The target was the F5/8 type C domain-containing protein from Streptomycetaceae.

Target sequence: MSAGTTYTYTVKARDVAGNISAASAPVSATTETGNPGETPLSQGKRAWASSTENGGSGPELAVDGKGDTRWSSAFQDNQWINVDLGSSKTLSKVVLKWEGAYAKGFKVQVSDDPDFGTWKDLYTTSNGTGGTQTLDVNGQGRYVRILGQTRATPYGISLYELQVYGK

Starting minibinder: DEEEYYEKYKRDLEEAREKYLKKGKELEFLIALRKVADEYRKNAGGFSAEELDKVELEYVAKV

Predicted starting complex, target first:
């Protein structure tokens, strides 16, 4: 038994886990993506999630433009991460850089409701392969969710980067 | 040296397996694995993260 381990696997209460992003909202890091002519709409934006594995893996780390930081969820299926693009955008591409604990089944969703009470699915798969996935999408909205329905490993769902492109 | 660092990493992962997985404590095992792997990645000293990740995933697969 690992004594002294304090993993904050709060019950996936949207109130508790989902509000961590508010404390980390201001991001000012100078980041560069692999594409010099295009900065993701999601970079530096407010993010929140269903859960975090620990205090060093919050959802803001998936939108900080740093390929070696990650959001990681609790070790469960049906984990999600949201990003607020700031206003309604026309979305054309989503790039996901998965950590080894990737989602096998997942959806990319867009909504103008921050609670995702209504939404549109932009992409769905049950056969995700991890790594870096570039998804051509066509949709419009302010909030983007990656809903990890089924995990590929006994860990949770982990993303190094969630990059949303559009106008 | 790199060889000693890598062997210590593998030993620490195996210790977690003996302490937790072999006793049916799967969640505690996964938590211990992540902690060990994350600590080694932070202090990698010349090892690539990919080599560390590969070994970590071999242990995860034992669940």
């Amino acid at each position: 038994m690992s004594a002294g381990t304090t993993y904050t696997y709060t019950v996936k209460a949207r109130d508790v886990a989902g509000n961590i992003s508010a404390a980390s909202a201001p991001v000012s890091a100078t980041t560069e993506t692999g594409n010099p002519g295009e900065t993701p709409l999601s970079q530096g934006k407010r993010a929140w999630a269903s859960s975090t594995e620990n205090g060093g893996s919050g959802p803001e780390l998936a939108v900080d433009g740093k390929g070696d930081t990650r959001w990681s969820s609790a070790f469960q299926d049906n984990q999600w991460i949201n990003v607020d693009l700031g206003s309604s955008k026309t979305l054309s591409k989503v790039v996901l850089k998965w950590e080894g604990a990737y989602a096998k089944g997942f959806k990319v969703q867009v909504s103008d409701d921050p609670d995702f009470g209504t939404w549109k699915d932009l992409y769905t798969t049950s056969n995700g392969t991890g790594g870096t996935q570039t998804l051509d999408v066509n949709g419009q909205g302010r909030y983007v969710r990656i809903l990890g329905q089924t995990r590929a490993t006994p860990y949770g769902i982990s993303l190094y980067e969630l990059q949303v492109y559009g106008k | 040296d790199e060889e000693e660092y890598y062997e210590k990493y593998k030993r620490d992962l195996e210790e977690a397996r003996e302490k937790y997985l072999k006793k049916g404590k799967e969640l505690e095992f996964l938590i211990a694995l992540r902690k060990v792997a994350d600590e080694y990645r932070k202090n990698a000293g010349g090892f690539s993260a990919e080599e560390l990740d590969k070994v970590e995933l071999e242990y995860v697969a034992k669940v």

All structures and binding outcomes here are predictions, with no affinity measurements behind them.

## Variant 1: Leu33Ser

Leu33Ser gave a large predicted loss. Leu33, in the binder's second helix, had only grazed target Tyr155, yet with serine the binder had no reliable placement. So light a contact did not explain the result; the leucine may have supported the binder's own packing in this sequence.

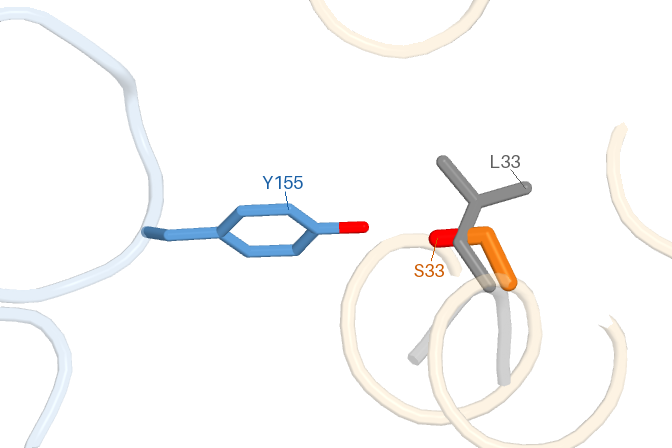
Leu33Ser is overlaid on the parent pose near target Tyr155, with the old side chain gray, the new one orange and target residues blue. The close-ups each come from a single predicted structure, whose polar contacts are dashed; the text goes by what most predictions agree on, which may be fewer bonds.

## Variant 2: Lys25Arg

Lys25Arg ranked far lower than the parent sequence. Lys25 lay in a binder loop with no consistent target contact, and arginine preserved its charge. The binding mode nevertheless became uncertain, for reasons the contacts did not reveal.

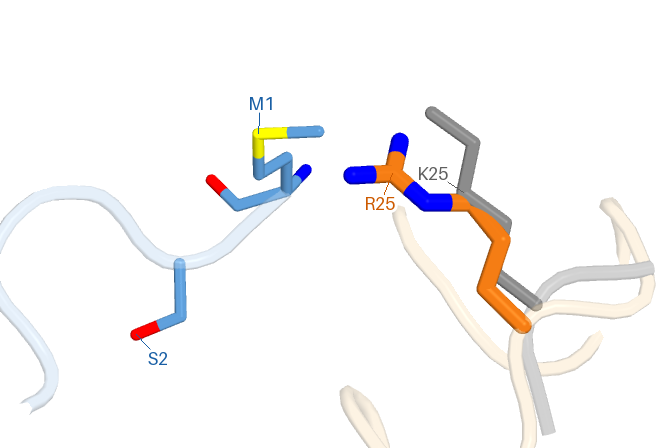
Lys25Arg is overlaid on the parent pose, with target Met1 and Ser2.

## Variant 3: Arg34Asn

With Arg34Asn, predicted binding was much weaker. From helix 2, Arg34 had formed salt bridges with target Glu53 and Glu99, hydrogen-bonded to Ser158 and rested against Tyr155, despite the nearby positive charge of target Arg70. Short, neutral asparagine probably could neither span this site nor complement its acids, and no dependable complex emerged.

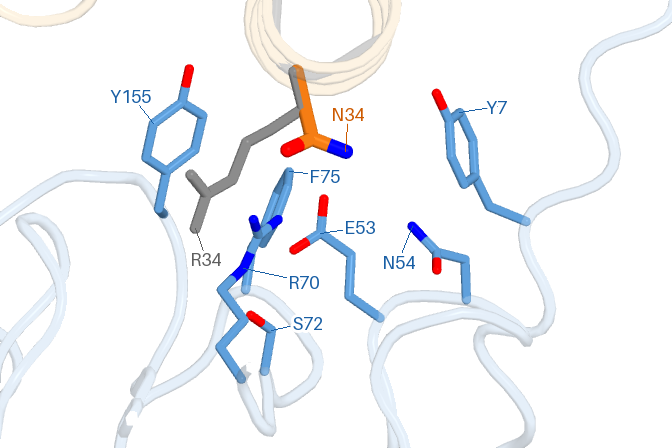
Arg34Asn is overlaid on the parent pose near target Glu53, Arg70 and Tyr155.

## Variant 4: Lys19Ala/Leu30Ile/Ile31Asp/Lys35Phe

Lys19Ala/Leu30Ile/Ile31Asp/Lys35Phe underperformed badly in silico. Binder Leu30 had nestled against target Phe75, Pro154 and Tyr155, while Ile31 and Lys35 only brushed the target and Lys19 made no lasting contact. Changing the leucine's branching and putting a charge beside it may have spoiled this hydrophobic patch, though no swap could be singled out for the unresolved pose.

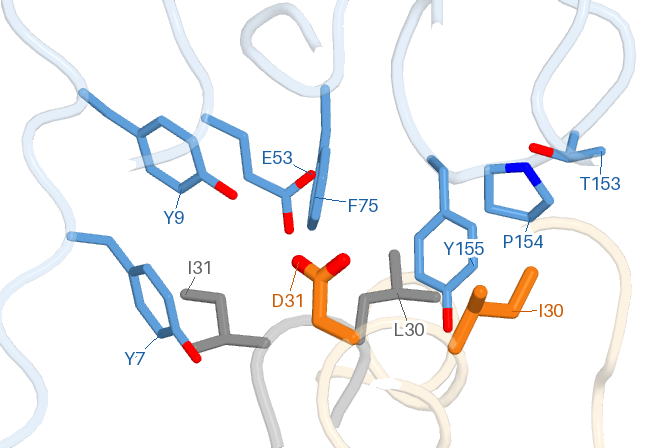
Leu30Ile and Ile31Asp are overlaid on the parent pose near target Phe75, Pro154 and Tyr155.

## Variant 5: Leu27Lys/Lys35Ala/Asp38Asn/Arg41Leu

Leu27Lys/Lys35Ala/Asp38Asn/Arg41Leu was computed to be highly unfavorable. In helix 2, Leu27 had covered target Phe75 and Asp38 had formed a salt bridge with target Arg70. Charging the former and neutralizing the latter plausibly outweighed any relief from removing binder Arg41 from beside Arg70. The variant could not be placed with any certainty.

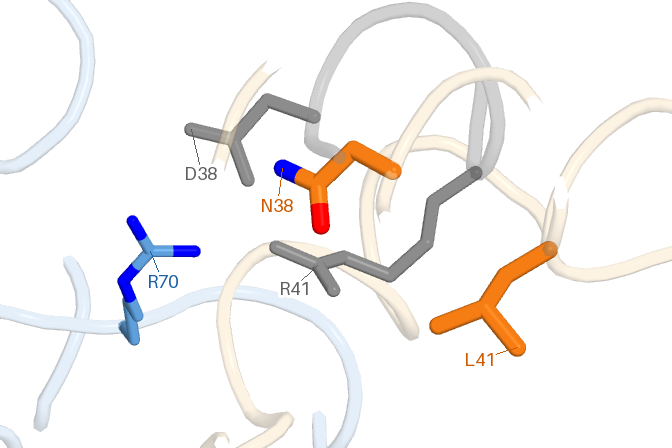
Arg41Leu and Asp38Asn are overlaid on the parent pose beside target Arg70.

## Variant 6: Tyr6Glu/Ala16Val/Ile31Lys/Glu56Pro

Tyr6Glu/Ala16Val/Ile31Lys/Glu56Pro produced a steep predicted loss and no clear binding mode. Binder Tyr6 and Ala16, in helix 1, had no stable target contacts, and Ile31 was peripheral. Glu56 had leaned on target Tyr155 and hydrogen-bonded to it. Proline, lacking a backbone amide hydrogen, may have distorted helix 3 there, although its effect was not isolated.

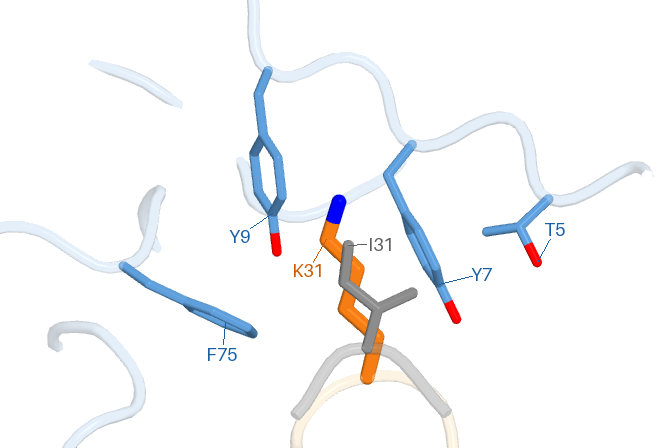
Ile31Lys is overlaid on the parent pose near target Tyr7, Tyr9 and Phe75.

## Variant 7: Tyr20Phe/Arg34Lys/Glu56Phe/Val63Ala

Tyr20Phe/Arg34Lys/Glu56Phe/Val63Ala fell far down the ranking, without a trustworthy pose. Lysine kept the charge of binder Arg34 but lacked the broad guanidinium group that had likely helped it engage target Glu53, Glu99 and Ser158 together. The variant also replaced Glu56 beside target Tyr155 and trimmed Val63, which had touched target Pro154, so the cause remained uncertain.

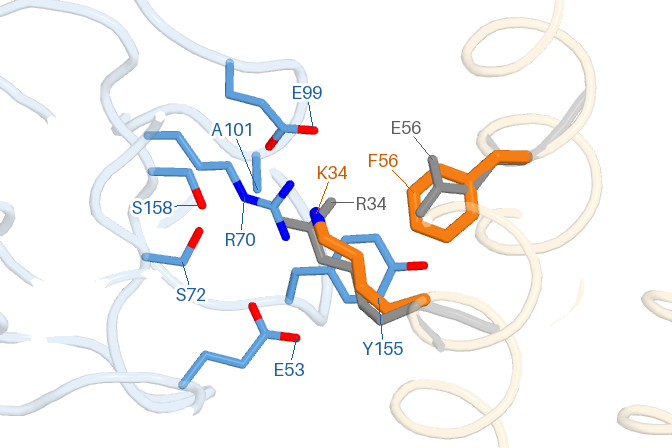
Arg34Lys and Glu56Phe are overlaid on the parent pose near target Glu53, Glu99 and Tyr155.

## Variant 8: Leu30Glu/Leu33Tyr/Arg34Ser/Val60Met

Predicted binding dropped sharply with Leu30Glu/Leu33Tyr/Arg34Ser/Val60Met. All the replaced binder residues had bordered target Tyr155. Glutamate brought charge to a nonpolar patch, serine gave up the arginine's salt bridges, and tyrosine and methionine added bulk. Any of these could have left the complex so poorly defined.

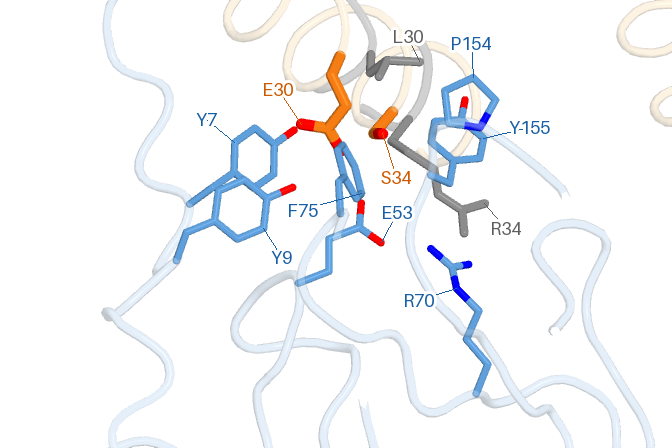
Arg34Ser and Leu30Glu are overlaid on the parent pose near target Glu53, Phe75 and Tyr155.

## Variant 9: Glu56Phe

Glu56Phe alone gave a predicted gain and became the parent sequence. In helix 3, Glu56 had hydrogen-bonded to target Tyr155 but sat near the like charge of target Glu99. Phenylalanine gave up that bond and lay against Tyr155 and Gly100, suggesting that nonpolar coverage without repulsion was worth more. Its presence in variant 7 had not been enough to offset the other swaps.

The pose also shifted. Binder Leu30 left target Phe75 and gained a backbone hydrogen bond to Tyr155. Binder Arg34 lost its bond to Ser158 and settled against Arg70, while binder Arg41 moved against Glu99.

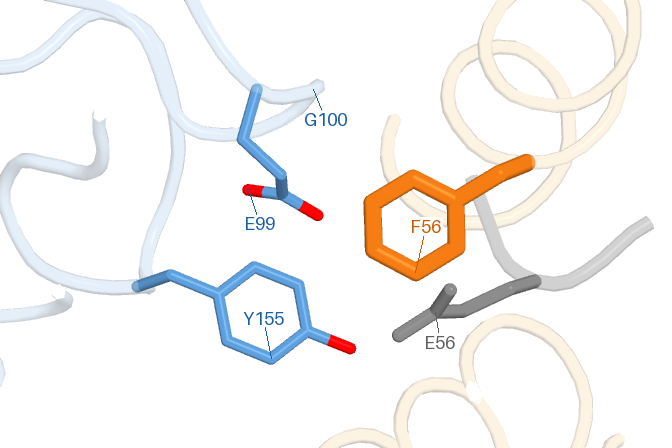
Glu56Phe is shown with target Glu99, Gly100 and Tyr155.

## Variant 10: Arg41Asp/Glu50Asp/Asp53Glu/Val63Asp

Arg41Asp/Glu50Asp/Asp53Glu/Val63Asp ranked well below the new parent sequence. Binder Arg41 had by now formed a salt bridge with target Glu99 and a hydrogen bond to Tyr160. Reversing its charge, with binder residue 53 already acidic and close to Glu99, probably created repulsion. Binder Glu50 and Val63 had made little or no contact. No convincing pose remained to separate the effects.

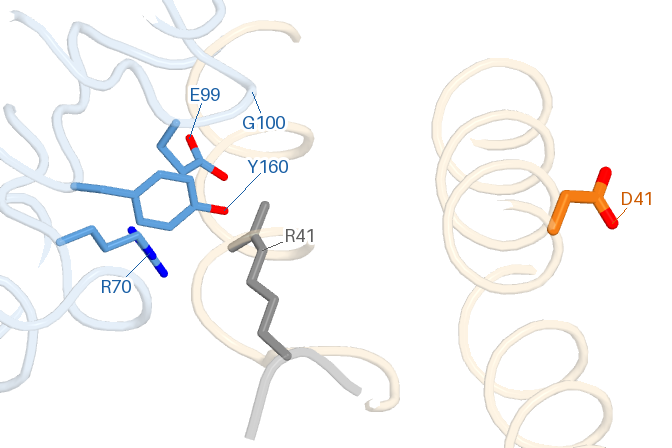
Arg41Asp is overlaid on the parent pose near target Arg70, Glu99 and Tyr160.

## Variant 11: Asp53Glu

By itself, Asp53Glu was computed to be strongly unfavorable. Binder Asp53, in helix 3, had hydrogen-bonded to the backbone of target Gly100 and to Tyr160, against which it also rested. Glutamate kept the Gly100 bond and stayed near acidic Glu99, but lost Tyr160. Binder Ala49 also came away from Tyr160, and Phe56 from Gly100. With these neighbors, the extra methylene apparently disturbed the seating of the helix.

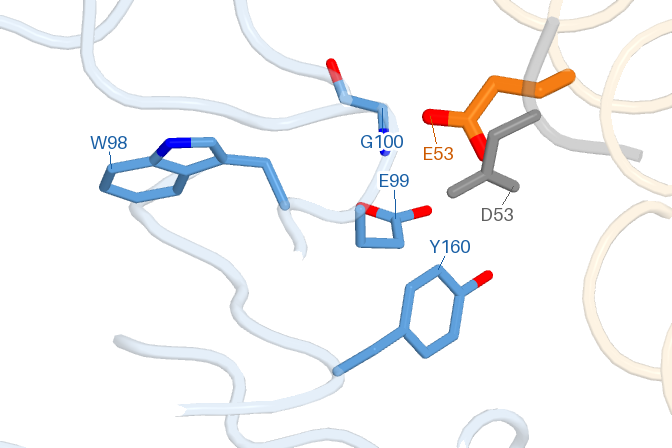
Asp53Glu is shown with target Glu99, Gly100 and Tyr160.

## Variant 12: Arg34Val/Ala49Ser/Glu50Arg/Asp53Phe

Arg34Val/Ala49Ser/Glu50Arg/Asp53Phe fared much worse in silico, and its placement was unreliable. Valine could not reproduce binder Arg34's salt bridges, nor phenylalanine binder Asp53's hydrogen bonds to target Gly100 and Tyr160. Removing polar anchors from both helices was a likely cause, though binder Ala49's contact with Tyr160 may also have suffered.

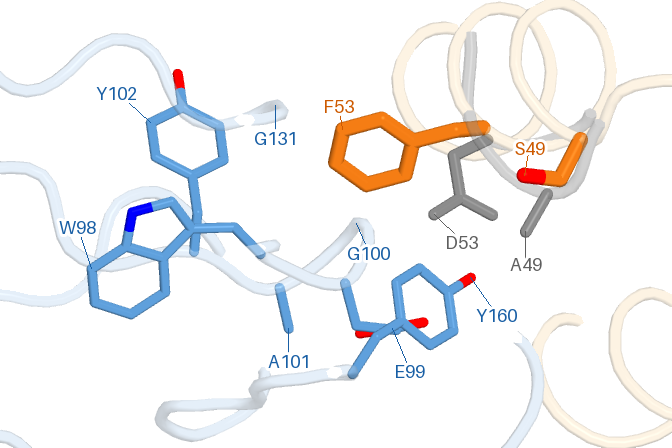
Asp53Phe and Ala49Ser are overlaid on the parent pose near target Glu99, Gly100 and Tyr160.

## Variant 13: Leu30Ala

Leu30Ala led to a major predicted loss. Binder Leu30 had lain across target Pro154 and Tyr155, with its backbone hydrogen-bonded to the tyrosine. Alanine could in principle keep that bond, so the absence of a well-defined pose pointed to the leucine's nonpolar bulk as the important feature.

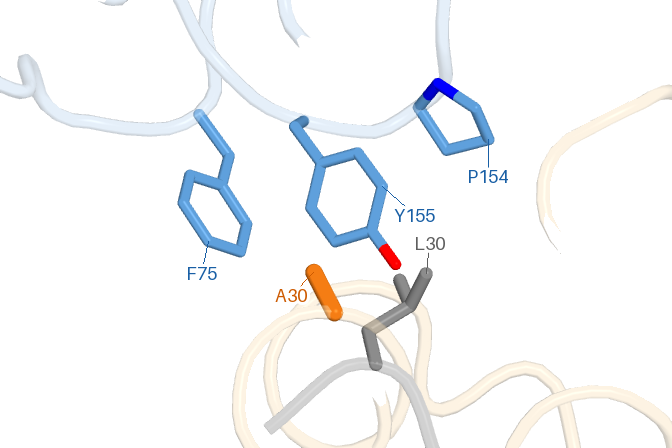
Leu30Ala is shown with target Phe75, Pro154 and Tyr155.

## Variant 14: Leu33Met/Ala49Trp/Asp53Ile/Val60Ser

For Leu33Met/Ala49Trp/Asp53Ile/Val60Ser, predicted binding was far weaker and the pose doubtful. Tryptophan may have crowded target Tyr160, where binder Ala49 had fitted. Isoleucine could not make binder Asp53's hydrogen bonds, and serine offered less nonpolar surface than Val60 to target Pro154 and Tyr155. Their separate costs were unknown.

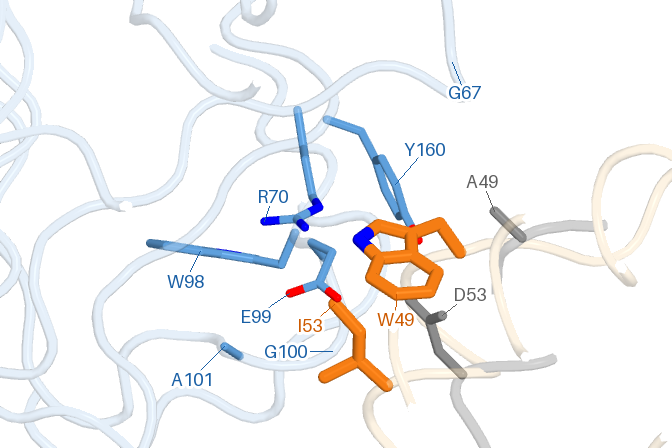
Asp53Ile and Ala49Trp are overlaid on the parent pose near target Glu99, Gly100 and Tyr160.

## Variant 15: Leu30Asp/Arg41Gln/Ala49Ile/Leu57Phe

Leu30Asp/Arg41Gln/Ala49Ile/Leu57Phe underperformed by a wide margin in silico. Binder Asp30 kept target Tyr155 but lost Pro154. Gln41 hydrogen-bonded to target Arg70 in place of the arginine's links to Glu99 and Tyr160, and binder Asp53 also lost Tyr160.

Helix 3 gained contacts elsewhere. Ile49 reached target Asp68 as well as Tyr160, and Phe57 spread over Glu99, Gly100, Ala101, Thr153 and Tyr155, where leucine had met only Gly100. The added surface apparently could not compensate for the lost anchors.

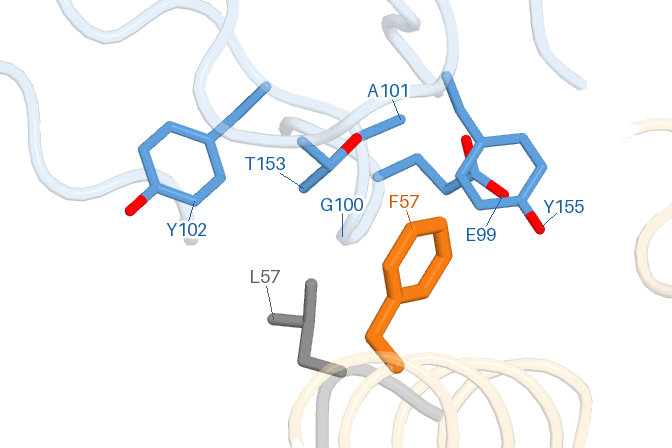
Leu57Phe is shown with target Glu99, Gly100, Ala101, Thr153 and Tyr155.

## Variant 16: Leu30Phe/Glu50His/Phe56Met/Val60Glu

A heavy predicted loss followed Leu30Phe/Glu50His/Phe56Met/Val60Glu. Binder Leu30, Phe56 and Val60 had together enclosed target Tyr155. Enlarging the first, removing the ring of the second and charging the third probably disrupted that enclosure, although the modelled complex was too uncertain to show how.

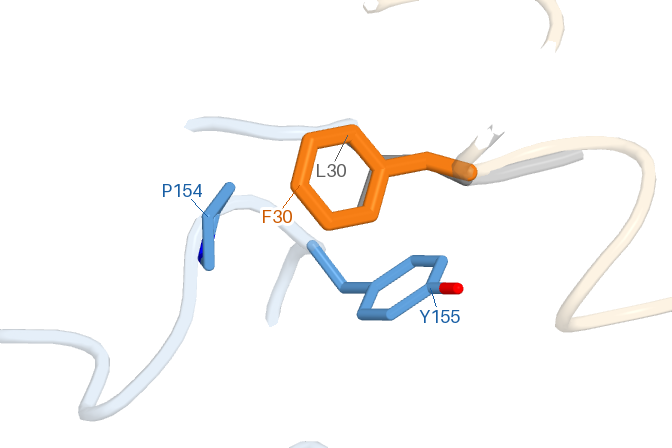
Leu30Phe is overlaid on the parent pose beside target Pro154 and Tyr155.

## Variant 17: Arg17Tyr/Leu33Ser/Asp53Glu/Leu57Tyr

Arg17Tyr/Leu33Ser/Asp53Glu/Leu57Tyr outperformed the parent sequence in silico and replaced it. Binder Tyr57 extended leucine's contact with target Gly100 to Glu99, Ala101 and Thr153, and hydrogen-bonded to Glu99 and the Ala101 backbone. A ring with a polar tip seemed well matched to this partly polar loop.

Binder Ser33 hydrogen-bonded to target Tyr155, and binder Glu53 held both Gly100 and Tyr160 while resting against Glu99. Binder Leu30 regained Phe75 but lost its backbone bond, and Arg34 regained Ser158. Tyr17, in helix 1, made no persistent target contact, like the arginine before it.

Leu33Ser and Asp53Glu had each been large predicted losses alone, so their value evidently depended on context. Tyr57 may have seated the binder in a way that suited them, but no variant isolated it.

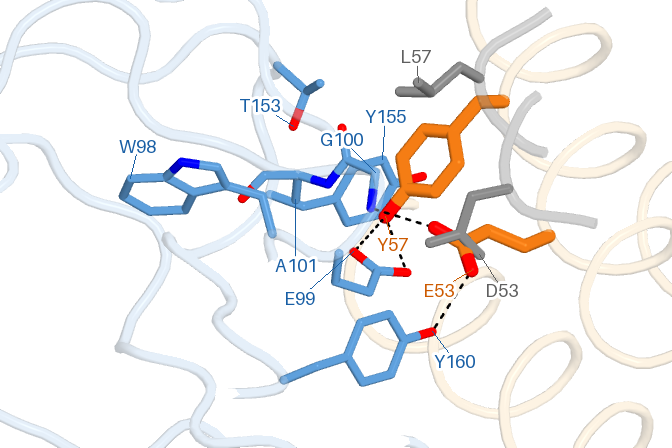
Asp53Glu and Leu57Tyr are shown with target Glu99, Gly100, Ala101, Thr153 and Tyr160.

## Variant 18: Arg34Lys/Glu53Tyr/Phe56Met/Val60Leu

Arg34Lys/Glu53Tyr/Phe56Met/Val60Leu ranked far beneath the parent sequence, with no credible pose. Lysine probably could not sustain binder Arg34's polar network, and tyrosine removed the binder carboxylate that had linked target Gly100 and Tyr160. The other swaps reshaped the surface against target Tyr155, so the cost could not be assigned.

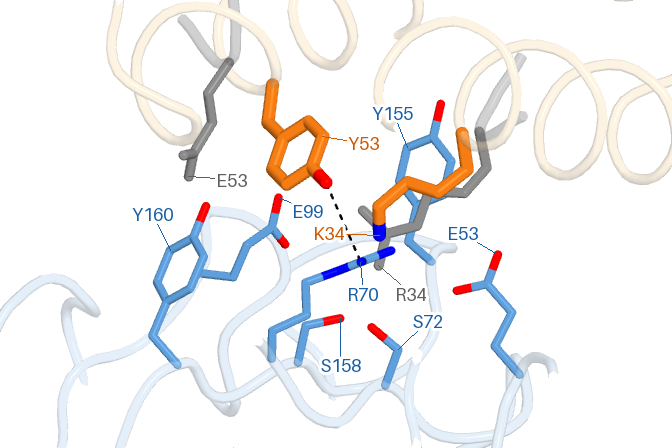
Arg34Lys and Glu53Tyr are overlaid on the parent pose near target Glu53, Glu99, Tyr155 and Tyr160.

## The resulting design

Variant 17 was the best overall, carrying Arg17Tyr/Leu33Ser/Asp53Glu/Glu56Phe/Leu57Tyr. Its predicted binding was much stronger than that of the starting design, and its interface was modelled with confidence.

Final sequence: DEEEYYEKYKRDLEEAYEKYLKKGKELEFLIASRKVADEYRKNAGGFSAEELEKVFYEYVAKV

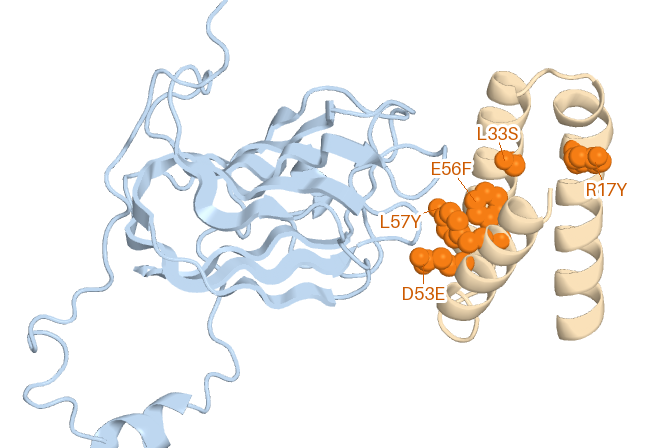
The final complex is shown with the target pale blue, the binder pale orange and the side chains that differ from the start as orange spheres.

The predictions favored a binder whose second and third helices surrounded target Tyr155 with nonpolar side chains: leucine at 30, also covering Phe75 and Pro154, phenylalanine at 56 and valine at 60. Single swaps supported the first two. They also favored arginine at binder position 34, bridging target Glu53 and Glu99 and bonding to Ser158. Every variant that replaced it ranked far lower, including those with lysine.

Around this core, the favored design paired binder Asp38 with target Arg70 and binder Arg41 with Glu99 and Tyr160, though neither position was tested alone. It placed an acid at 53 that could reach both the Gly100 backbone and Tyr160, and tyrosine at 57 along the target loop from Glu99 to Ala101. Ser33 and Glu53 on the binder were favored only in the company of Tyr17 and Tyr57, and are best kept as a set.

The changes to avoid, by these predictions, were shrinking binder Leu30, replacing Arg34, returning an acid to position 56 and losing the hydrogen bonds to target Tyr160. Charges at binder positions 30 and 60 appeared only in combinations with large predicted losses, and Lys25Arg showed that even a conservative swap outside the interface could be computed to be costly.